# Antibody Fv substitutions against Synechocystis slr1565

The target was the uncharacterized protein slr1565 from Synechocystis sp.: MLQLTPSAAQEIKRLQHSRQLTRHHFRLAVRPGGCAGWLYHLDFVPEITADDLEYESGGVTVLVDSQSAGYLHNLKLDYAEDLMGGGFRFTNPNAAQVCSCSLSFAPNLEKNL

Starting Fv, with heavy (HC) and light (LC) chains each numbered sequentially: VH: QVQLQESGPGLVKPSETLSLTCTVSGFSASDYAVHWVRQAPGKGLEWLGVILFMGITYYNTPFTSRLTISVDTSKNQFSLKLSSVTAADTAVYYCARERSTTLDHWGQGTLVTVSS VL: EIVLTQSPDFQSVTPKEKVTITCRASQSVRTSLHWYQQKPDQSPKLLIKHATKLASGIPSRFSGSGSGTDFTLTINSLEAEDAATYYCQQSVTDIDTFGQGTKLEIK

Predicted starting complex, target first:
Amino acid sequence: MLQLTPSAAQEIKRLQHSRQLTRHHFRLAVRPGGCAGWLYHLDFVPEITADDLEYESGGVTVLVDSQSAGYLHNLKLDYAEDLMGGGFRFTNPNAAQVCSCSLSFAPNLEKNL
Amino acid sequence: QVQLQESGPGLVKPSETLSLTCTVSGFSASDYAVHWVRQAPGKGLEWLGVILFMGITYYNTPFTSRLTISVDTSKNQFSLKLSSVTAADTAVYYCARERSTTLDHWGQGTLVTVSS
Amino acid sequence: EIVLTQSPDFQSVTPKEKVTITCRASQSVRTSLHWYQQKPDQSPKLLIKHATKLASGIPSRFSGSGSGTDFTLTINSLEAEDAATYYCQQSVTDIDTFGQGTKLEIK
């Protein structure tokens, strides 16, 4: 099951409000790209489609398209502030390799095939 | 299990302030937005306003000068105050939890009658 | 303000019939249109979310369709327990609005 830490949930809500997107929906997806082959994509979208899967955590509904769902199963999303400012952190059991930037990963072969 | 329960006086005099509490369980008041909706006897649903998790509020336009919605996260309670009430404010008052912009759980509702 | 107009205001229906209720928005609400059922002396209950998605625990005889300005709630094979008032609600702006309601009664 996909989960957000309390800090991640709070930050998503804060961003949504500060960007005036309170009627939009948080979507987490994976797309080809990044140094390890697959890039996490966080977005606020104006519509929910019939094919969106919904995960609820910390008062946030996370939309996941069916193509992304296998790559994100049991993902933990955190938010932390450090010397470089704030950033989302991904702990992904489906990742065989994580790029040094932490924003991209190479998936496990079994879960891809 | 998610539950919301409205409470407060059932009778309020004209020109006074209507004050209601919504006590919630099965979720934290710090995590979810809660809306207030009312229904005059025999009439439809009227949206009053919402309080977001950061305490930010939006009120329906006719109520902006009279309505205050607040939250006490330590008590898991939301509050509604409507000032300067008249007989037109007689209604059943509901609180409801928001999920993905929908109202997925509603309280039982409490009737407030404005009468001298 | 976005005005939601439901049709009909009232309909007398026979069990096992297919029933359609419409909701028209004064401007596009995209898919941010939801349906609620309210039985006499009860709180409203969420039926359909985001135009087409069935809410948890709602029987499959209920379905929703539409986008933009025109929306339909459909009850396939009406049951006696479906006698209620139905409301549409939009959530595309920071201020929600409800339709005026459609009351279904059993003949």

All structures and outcomes here were predicted by computation, and none was measured.

## Round 1

LC lysine 49, a framework residue salt-bridged to target Glu54, was changed to histidine. The prediction flagged a possible affinity loss, and the starting design remained the parent sequence. Histidine only grazed Glu54, and LC Lys53 lost its hydrogen bond to the target Asp52 backbone. A shorter, mostly neutral side chain probably made a poor partner for the carboxylate.

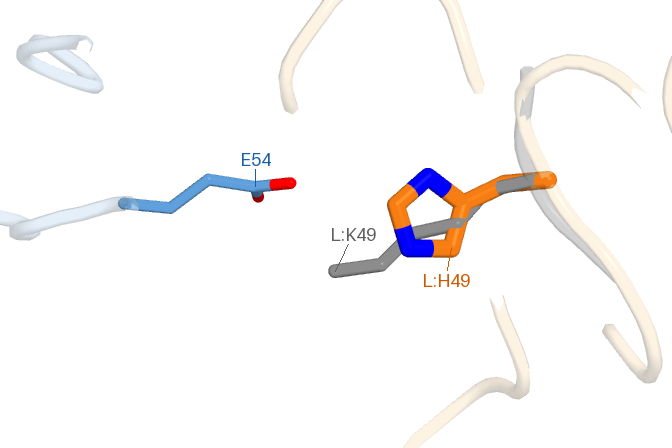
LC lysine 49 to histidine near target Glu54, with the old side chain gray, the new one orange and the target blue. Dashes in these pictures mark polar contacts in a single prediction; a bond that most other predictions lack is treated as absent in the text.

## Round 2

HC aspartate 31 to asparagine was paired with LC threonine 31 to tyrosine. The aspartate lay against target Gly58 and hydrogen-bonded through its backbone to Lys13; the threonine brushed target Glu47 and Ile48. For binding, the pair was predicted to be detrimental and was dropped. Asparagine added a hydrogen bond to Lys13 but left Gly58, while the tyrosine backbone bonded to Glu47. These contacts did not readily explain the loss.

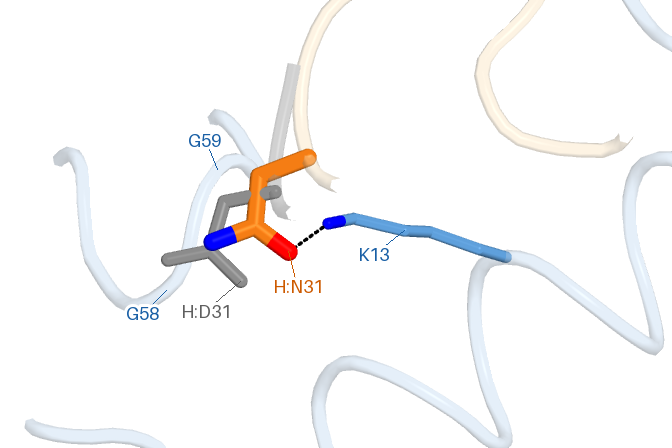
HC aspartate 31 to asparagine, with target Lys13, Gly58 and Gly59.

## Round 3

The substitutions were HC tyrosine 32 to asparagine and LC lysine 53 to tyrosine. HC Tyr32 hydrogen-bonded to target Glu56 and rested against it and Gly59; LC Lys53 touched target Ile48 and the Asp52 backbone. With this pair, the modelled binder ended up binding far worse, so the parent sequence stood. No reliable complex emerged, leaving the new contacts and each substitution's share of the damage unknown.

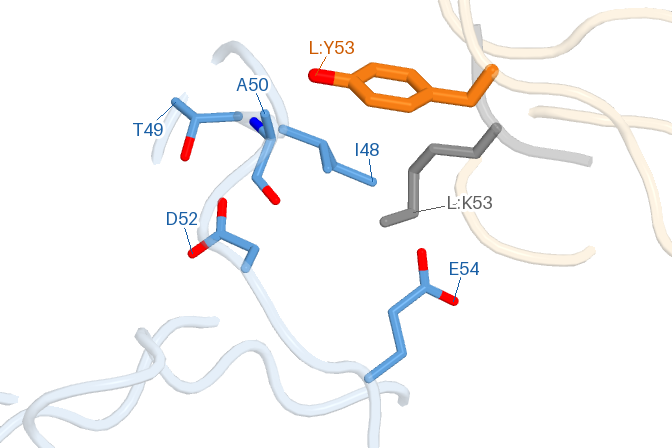
LC lysine 53 to tyrosine, with target Ile48, Asp52 and Glu54.

## Round 4

HC aspartate 31, in contact with target Lys13 and Gly58, was changed to leucine. Versus the parent sequence, the variant was predicted to bind about equally well and was not kept. The Gly58 contact went, but the bond to Lys13 survived. Because that bond used the binder's backbone, it probably did not need an acidic side chain.

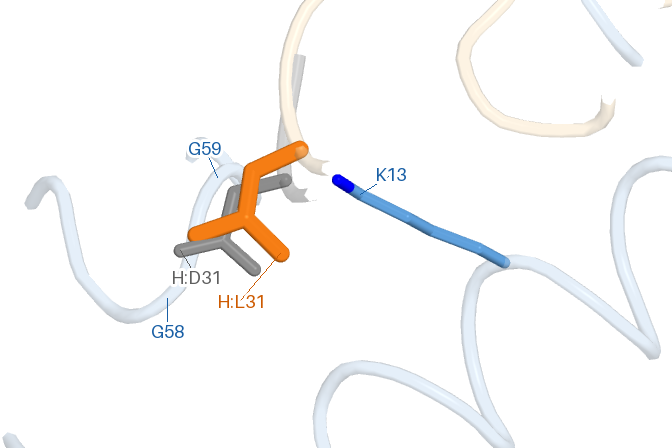
HC aspartate 31 to leucine, with target Lys13, Gly58 and Gly59.

## Round 5

HC isoleucine 56 to asparagine accompanied HC arginine 99 to lysine. The old residues leaned on target His17 and Glu56, respectively. The bottom line was poorer predicted binding, and both were discarded. Asparagine still met His17, whereas lysine scarcely reached target Glu56 and Thr61. Either a less hydrophobic neighbor for His17 or a looser fit at Glu56 could have been responsible.

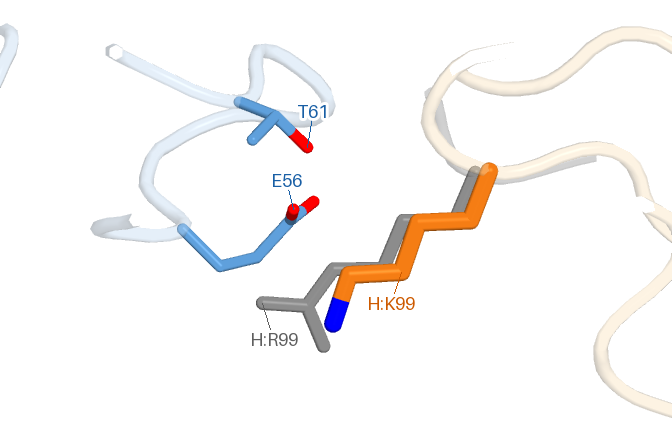
HC arginine 99 to lysine, with target Glu56 and Thr61.

## Round 6

HC phenylalanine 53, against target Lys13, was changed to tryptophan, and LC arginine 30, against target Glu47, to lysine. The prediction flagged a possible no-op for affinity, and the parent sequence stayed. Tryptophan spread across target Lys13, Arg14 and His17, and lysine retained Glu47. The wider aromatic footprint brought no evident benefit in this pairing.

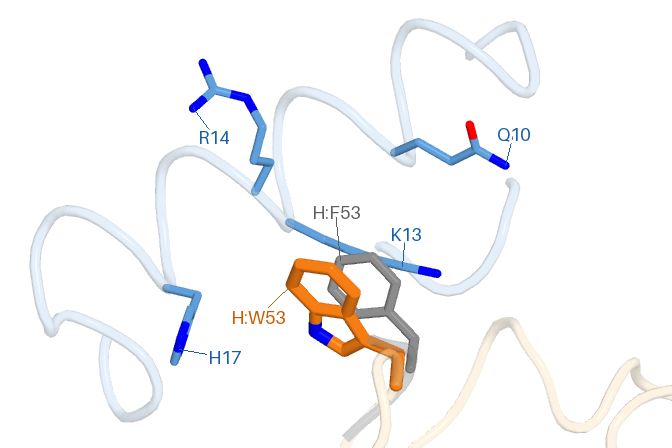
HC phenylalanine 53 to tryptophan, with target Gln10, Lys13, Arg14 and His17.

## Round 7

LC aspartate 94, hydrogen-bonded to target Thr22, was changed to glutamate. For predicted binding, the substitution was neutral and was left behind. Glutamate preserved the Thr22 bond, although the backbones of LC Ser91 and Thr93 released target Arg23. New packing of HC Leu52 and Phe53 against target His17 may have compensated.

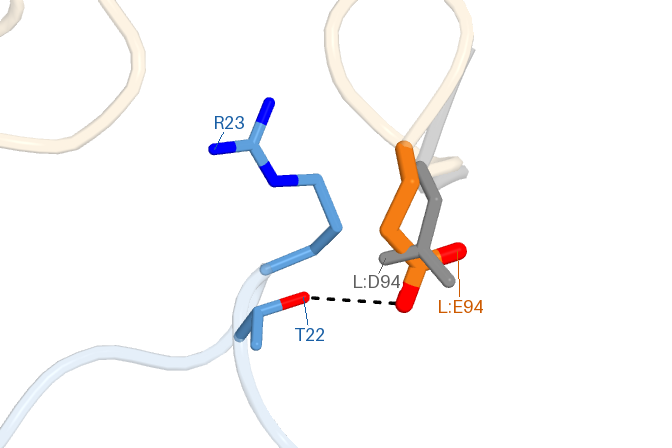
LC aspartate 94 to glutamate, with target Thr22 and Arg23.

## Round 8

The same partner of target Thr22, LC aspartate 94, was changed to tyrosine. The modelled binder ended up binding about as well as before, so aspartate stayed. The ring traded the Thr22 bond for packing against target Arg23, which lost its LC backbone partners and gained the HC Thr101 backbone. This arginine apparently could be held in several comparable ways.

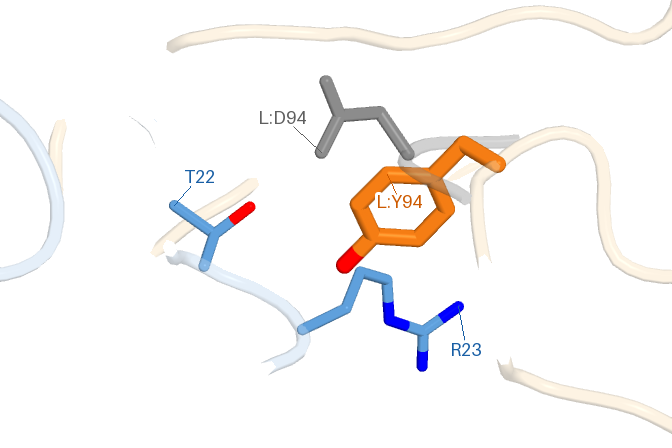
LC aspartate 94 to tyrosine, with target Thr22 and Arg23.

## Round 9

HC serine 100 to alanine was combined with LC serine 91 to alanine. The first serine hydrogen-bonded to target Thr61, and the second, through its backbone, to target Arg23. Versus the parent sequence, the pair was predicted to bind slightly better and was carried forward. HC Ala100 nestled against Thr61, and LC Ala91 kept the backbone bond. Threonine's methyl group may suit a small nonpolar partner, but neither substitution was tested alone.

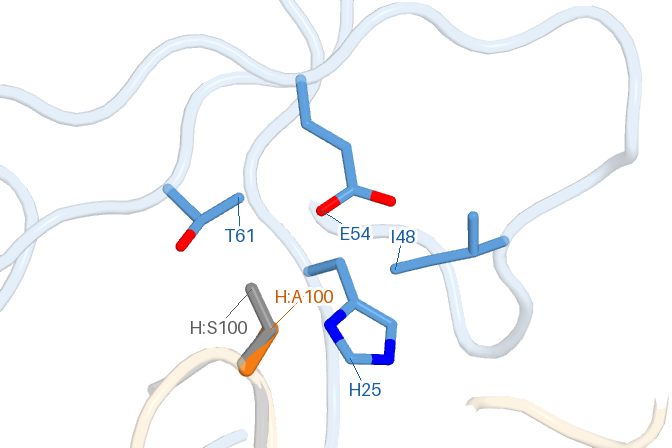
HC serine 100 to alanine, with target His25, Ile48, Glu54 and Thr61.

## Round 10

LC histidine 50, resting on target Ile48, was changed to tyrosine, and LC threonine 93, whose backbone bonded to target Arg23, to aspartate. The bottom line was essentially unaffected predicted binding, and neither was kept. Both contacts persisted, which may explain the tolerance, although the salt bridge from HC Arg99 to target Glu56 disappeared.

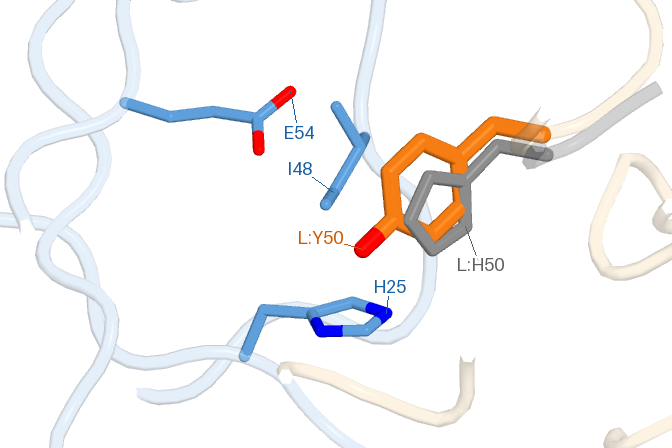
LC histidine 50 to tyrosine, with target His25, Ile48 and Glu54.

## Round 11

HC isoleucine 56 to tyrosine came with HC threonine 101 to alanine. Isoleucine touched target His17, and threonine lay against target Arg23 and His25. The prediction flagged a possible affinity loss, and the pair was dropped. Tyrosine maintained the His17 contact, but alanine hardly reached either partner. Lost packing was a plausible cause, though both rounds that replaced HC Ile56 had now fared worse.

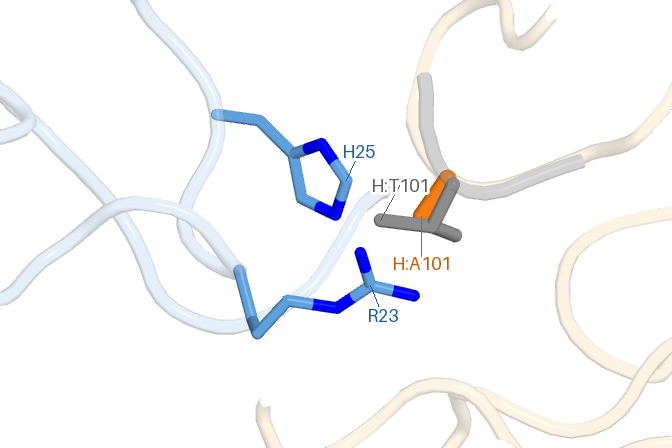
HC threonine 101 to alanine, with target Arg23 and His25.

## Round 12

HC tyrosine 32, engaging target Glu56 and Gly59, was changed to arginine, and LC threonine 31, skimming target Glu47 and Ile48, to histidine. For binding, the pair was computed to be detrimental and was discarded. Arginine formed a salt bridge with Glu56, while histidine bonded to Glu47 and touched target Thr49. However, HC Asp31 lost its bond to target Lys13, and HC Glu98 and Thr101 lost their hold on target Arg23. The local gains may have cost more valuable contacts elsewhere.

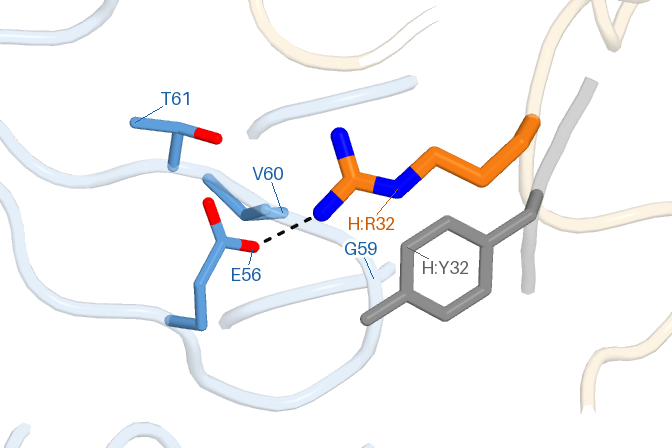
HC tyrosine 32 to arginine, with target Glu56, Gly59, Val60 and Thr61.

## Round 13

The substitutions were HC methionine 54 to arginine and LC arginine 30 to leucine. The old side chains lay against target His17 and Glu47, respectively. Versus the parent sequence, the variant was predicted to bind better and replaced it. HC Arg54 found no stable target partner, and LC Leu30 stayed on Glu47. Nearby, HC Phe53 reached target Arg14 and LC Thr31 gained hydrogen bonds to Glu47, so the benefit may have been indirect.

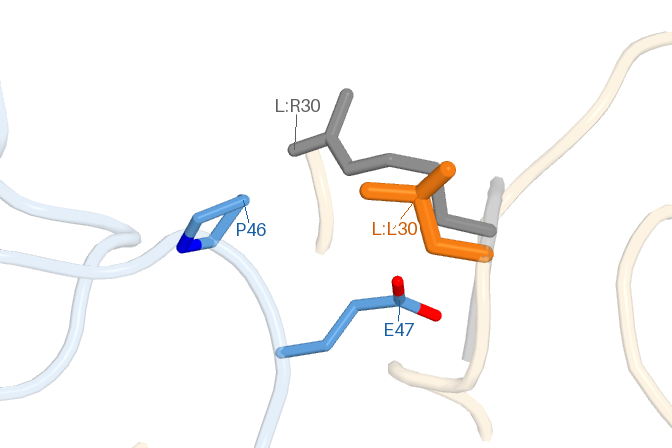
LC arginine 30 to leucine, with target Pro46 and Glu47.

## Round 14

LC leucine 30, against target Glu47, was returned to arginine, and LC aspartate 94, bonded to target Thr22, was changed to tyrosine. The bottom line was little change in predicted binding, and the parent sequence stood. Arginine kept the Glu47 contact, and tyrosine again settled against target Arg23. Since that tyrosine had been neutral alone, the result hinted that HC Arg54 mattered more than LC Leu30 in round 13.

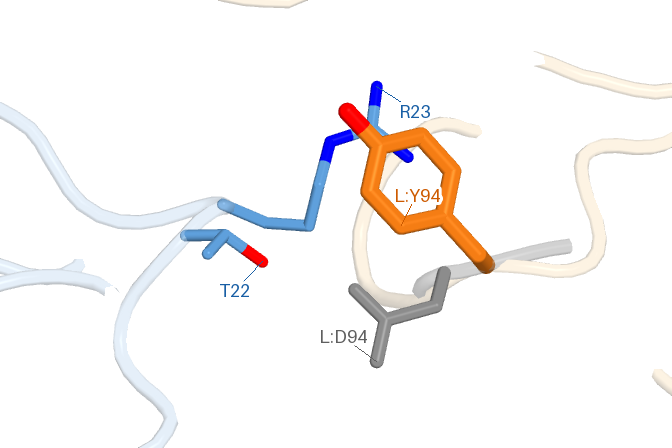
LC aspartate 94 to tyrosine, with target Thr22 and Arg23.

## Round 15

HC arginine 99, now both packed against and salt-bridged to target Glu56, was changed to lysine alone. The prediction flagged a possible no-op for affinity, and arginine was retained. Lysine kept the packing without the bridge, suggesting that the bridge was dispensable. This also pointed toward HC isoleucine 56 to asparagine as the liability in round 5, although the parent sequence had since changed.

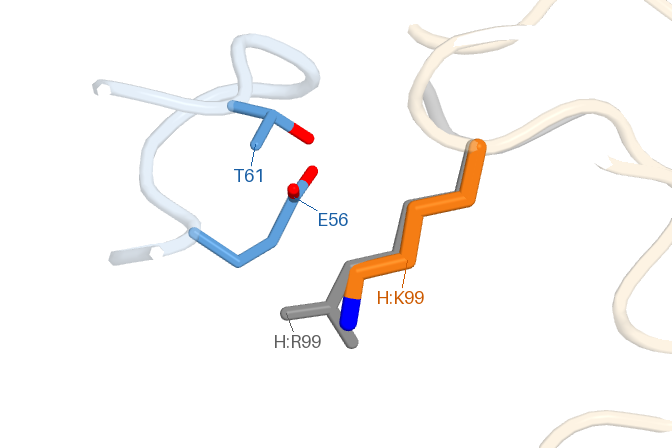
HC arginine 99 to lysine, with target Glu56 and Thr61.

## Round 16

LC aspartate 96, salt-bridged to target Arg23, was changed to tyrosine. For predicted binding, the substitution was beneficial and entered the parent sequence. Tyrosine both hydrogen-bonded to Arg23 and packed against it, while LC Asp94 took over the salt bridge. A side chain longer than aspartate probably reached this arginine more comfortably, with no sacrifice of charge pairing.

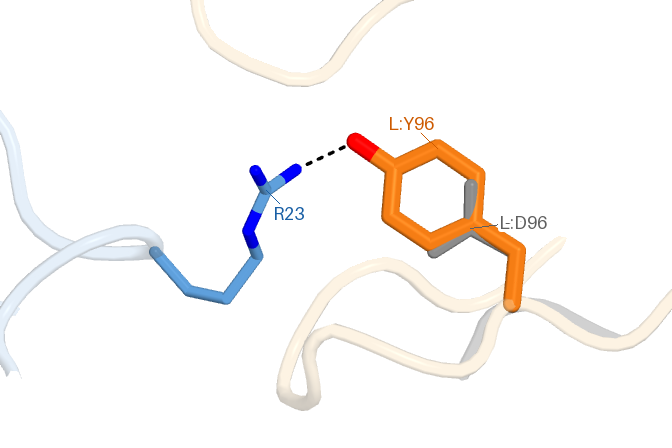
LC aspartate 96 to tyrosine, with target Arg23.

## Round 17

HC leucine 52 to glutamate was paired with LC histidine 50 to phenylalanine. Leucine touched target His17 and Thr22, and histidine touched target Ile48. The modelled binder ended up binding about as well as before, so neither was adopted. Glutamate hydrogen-bonded to His17 and bridged to target Arg23, while phenylalanine covered target His25 and Ile48. The cost of stripping water from a carboxylate may have cancelled the new interactions.

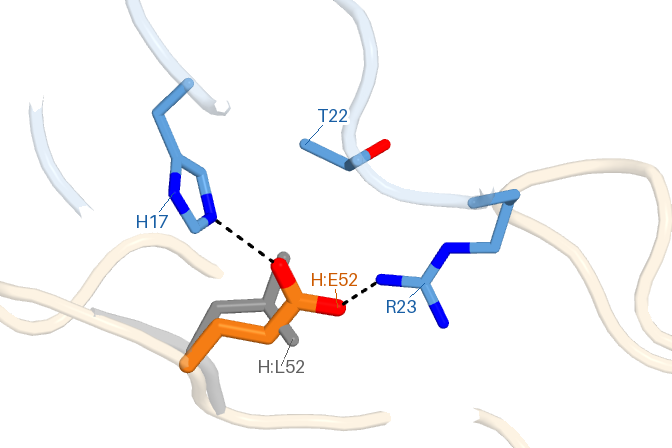
HC leucine 52 to glutamate, with target His17, Thr22 and Arg23.

## Round 18

HC glycine 55, without a lasting target contact, was changed to aspartate, and LC valine 92, at the fringe of target Arg23, to tyrosine. Versus the parent sequence, the variant was expected to bind about equally well and was set aside. Neither new residue engaged the target more closely, so both positions probably lay outside the working interface.

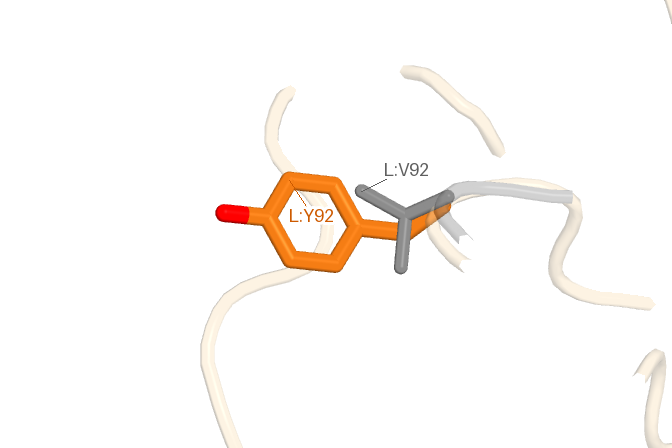
LC valine 92 to tyrosine, with no target residue near enough to show.

## Round 19

LC lysine 53 to arginine accompanied LC tyrosine 96 to glutamate. Lysine bonded to the target Asp52 backbone and bridged to Glu54; tyrosine held target Arg23. The bottom line was roughly unaffected predicted binding, and the parent sequence stayed. Arginine kept lysine's contacts and added target Ile48 and the Thr49 backbone, while glutamate salt-bridged to Arg23. Glutamate's reach may have served as well as tyrosine's, or the arginine may have offset a loss.

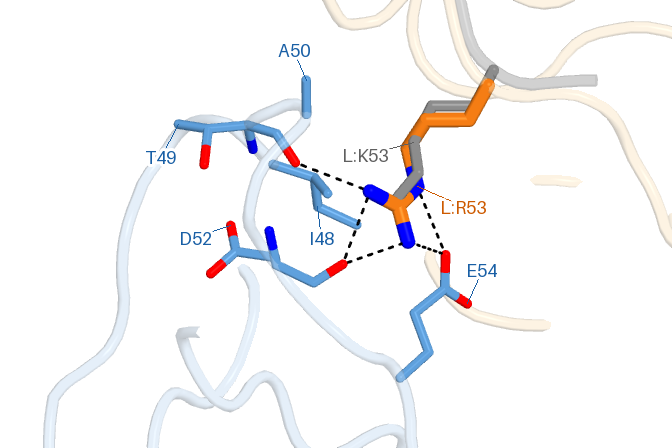
LC lysine 53 to arginine, with target Ile48, Thr49, Asp52 and Glu54.

## The final design and the target's preferences

The best design was the parent sequence from round 16: VH: QVQLQESGPGLVKPSETLSLTCTVSGFSASDYAVHWVRQAPGKGLEWLGVILFRGITYYNTPFTSRLTISVDTSKNQFSLKLSSVTAADTAVYYCARERATTLDHWGQGTLVTVSS VL: EIVLTQSPDFQSVTPKEKVTITCRASQSVLTSLHWYQQKPDQSPKLLIKHATKLASGIPSRFSGSGSGTDFTLTINSLEAEDAATYYCQQAVTDIYTFGQGTKLEIK

It carried HC methionine 54 to arginine, HC serine 100 to alanine, LC arginine 30 to leucine, LC serine 91 to alanine and LC aspartate 96 to tyrosine. It was predicted to bind far better than the start, with a confidently modelled interface.

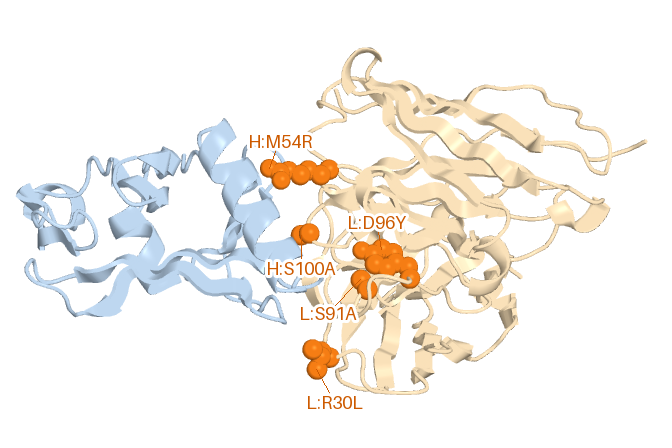
The final complex, with the target pale blue, the binder pale orange and the substituted side chains as orange spheres.

The predictions favored surrounding target Arg23 with acids at HC 98 and LC 94 and a tyrosine at LC 96, the only substitution to give a gain on its own. LC 94 also accepted glutamate or tyrosine. Target Glu54 was best served by long, positive side chains at LC 49 and 53, and target Glu56 by tyrosine at HC 32 beside arginine or lysine at HC 99.

Along the target helix bearing Lys13, Arg14 and His17, the favored design used the HC 31 backbone, an aromatic ring at HC 53 and isoleucine at HC 56. Compact HC Ala100 and Thr101 met target Thr61 and His25, a ring at LC 50 covered target Ile48, and LC Thr31 bonded to target Glu47. Arginine at HC 54 appeared useful, though no direct contact explained it.

The predictions argued against histidine at LC 49 and, on the weaker evidence of paired substitutions, against replacing HC Tyr32 or Ile56 or shrinking HC Thr101. Extra hydrogen bonds and salt bridges were not reliably rewarded, especially when the existing hold on target Arg23 loosened.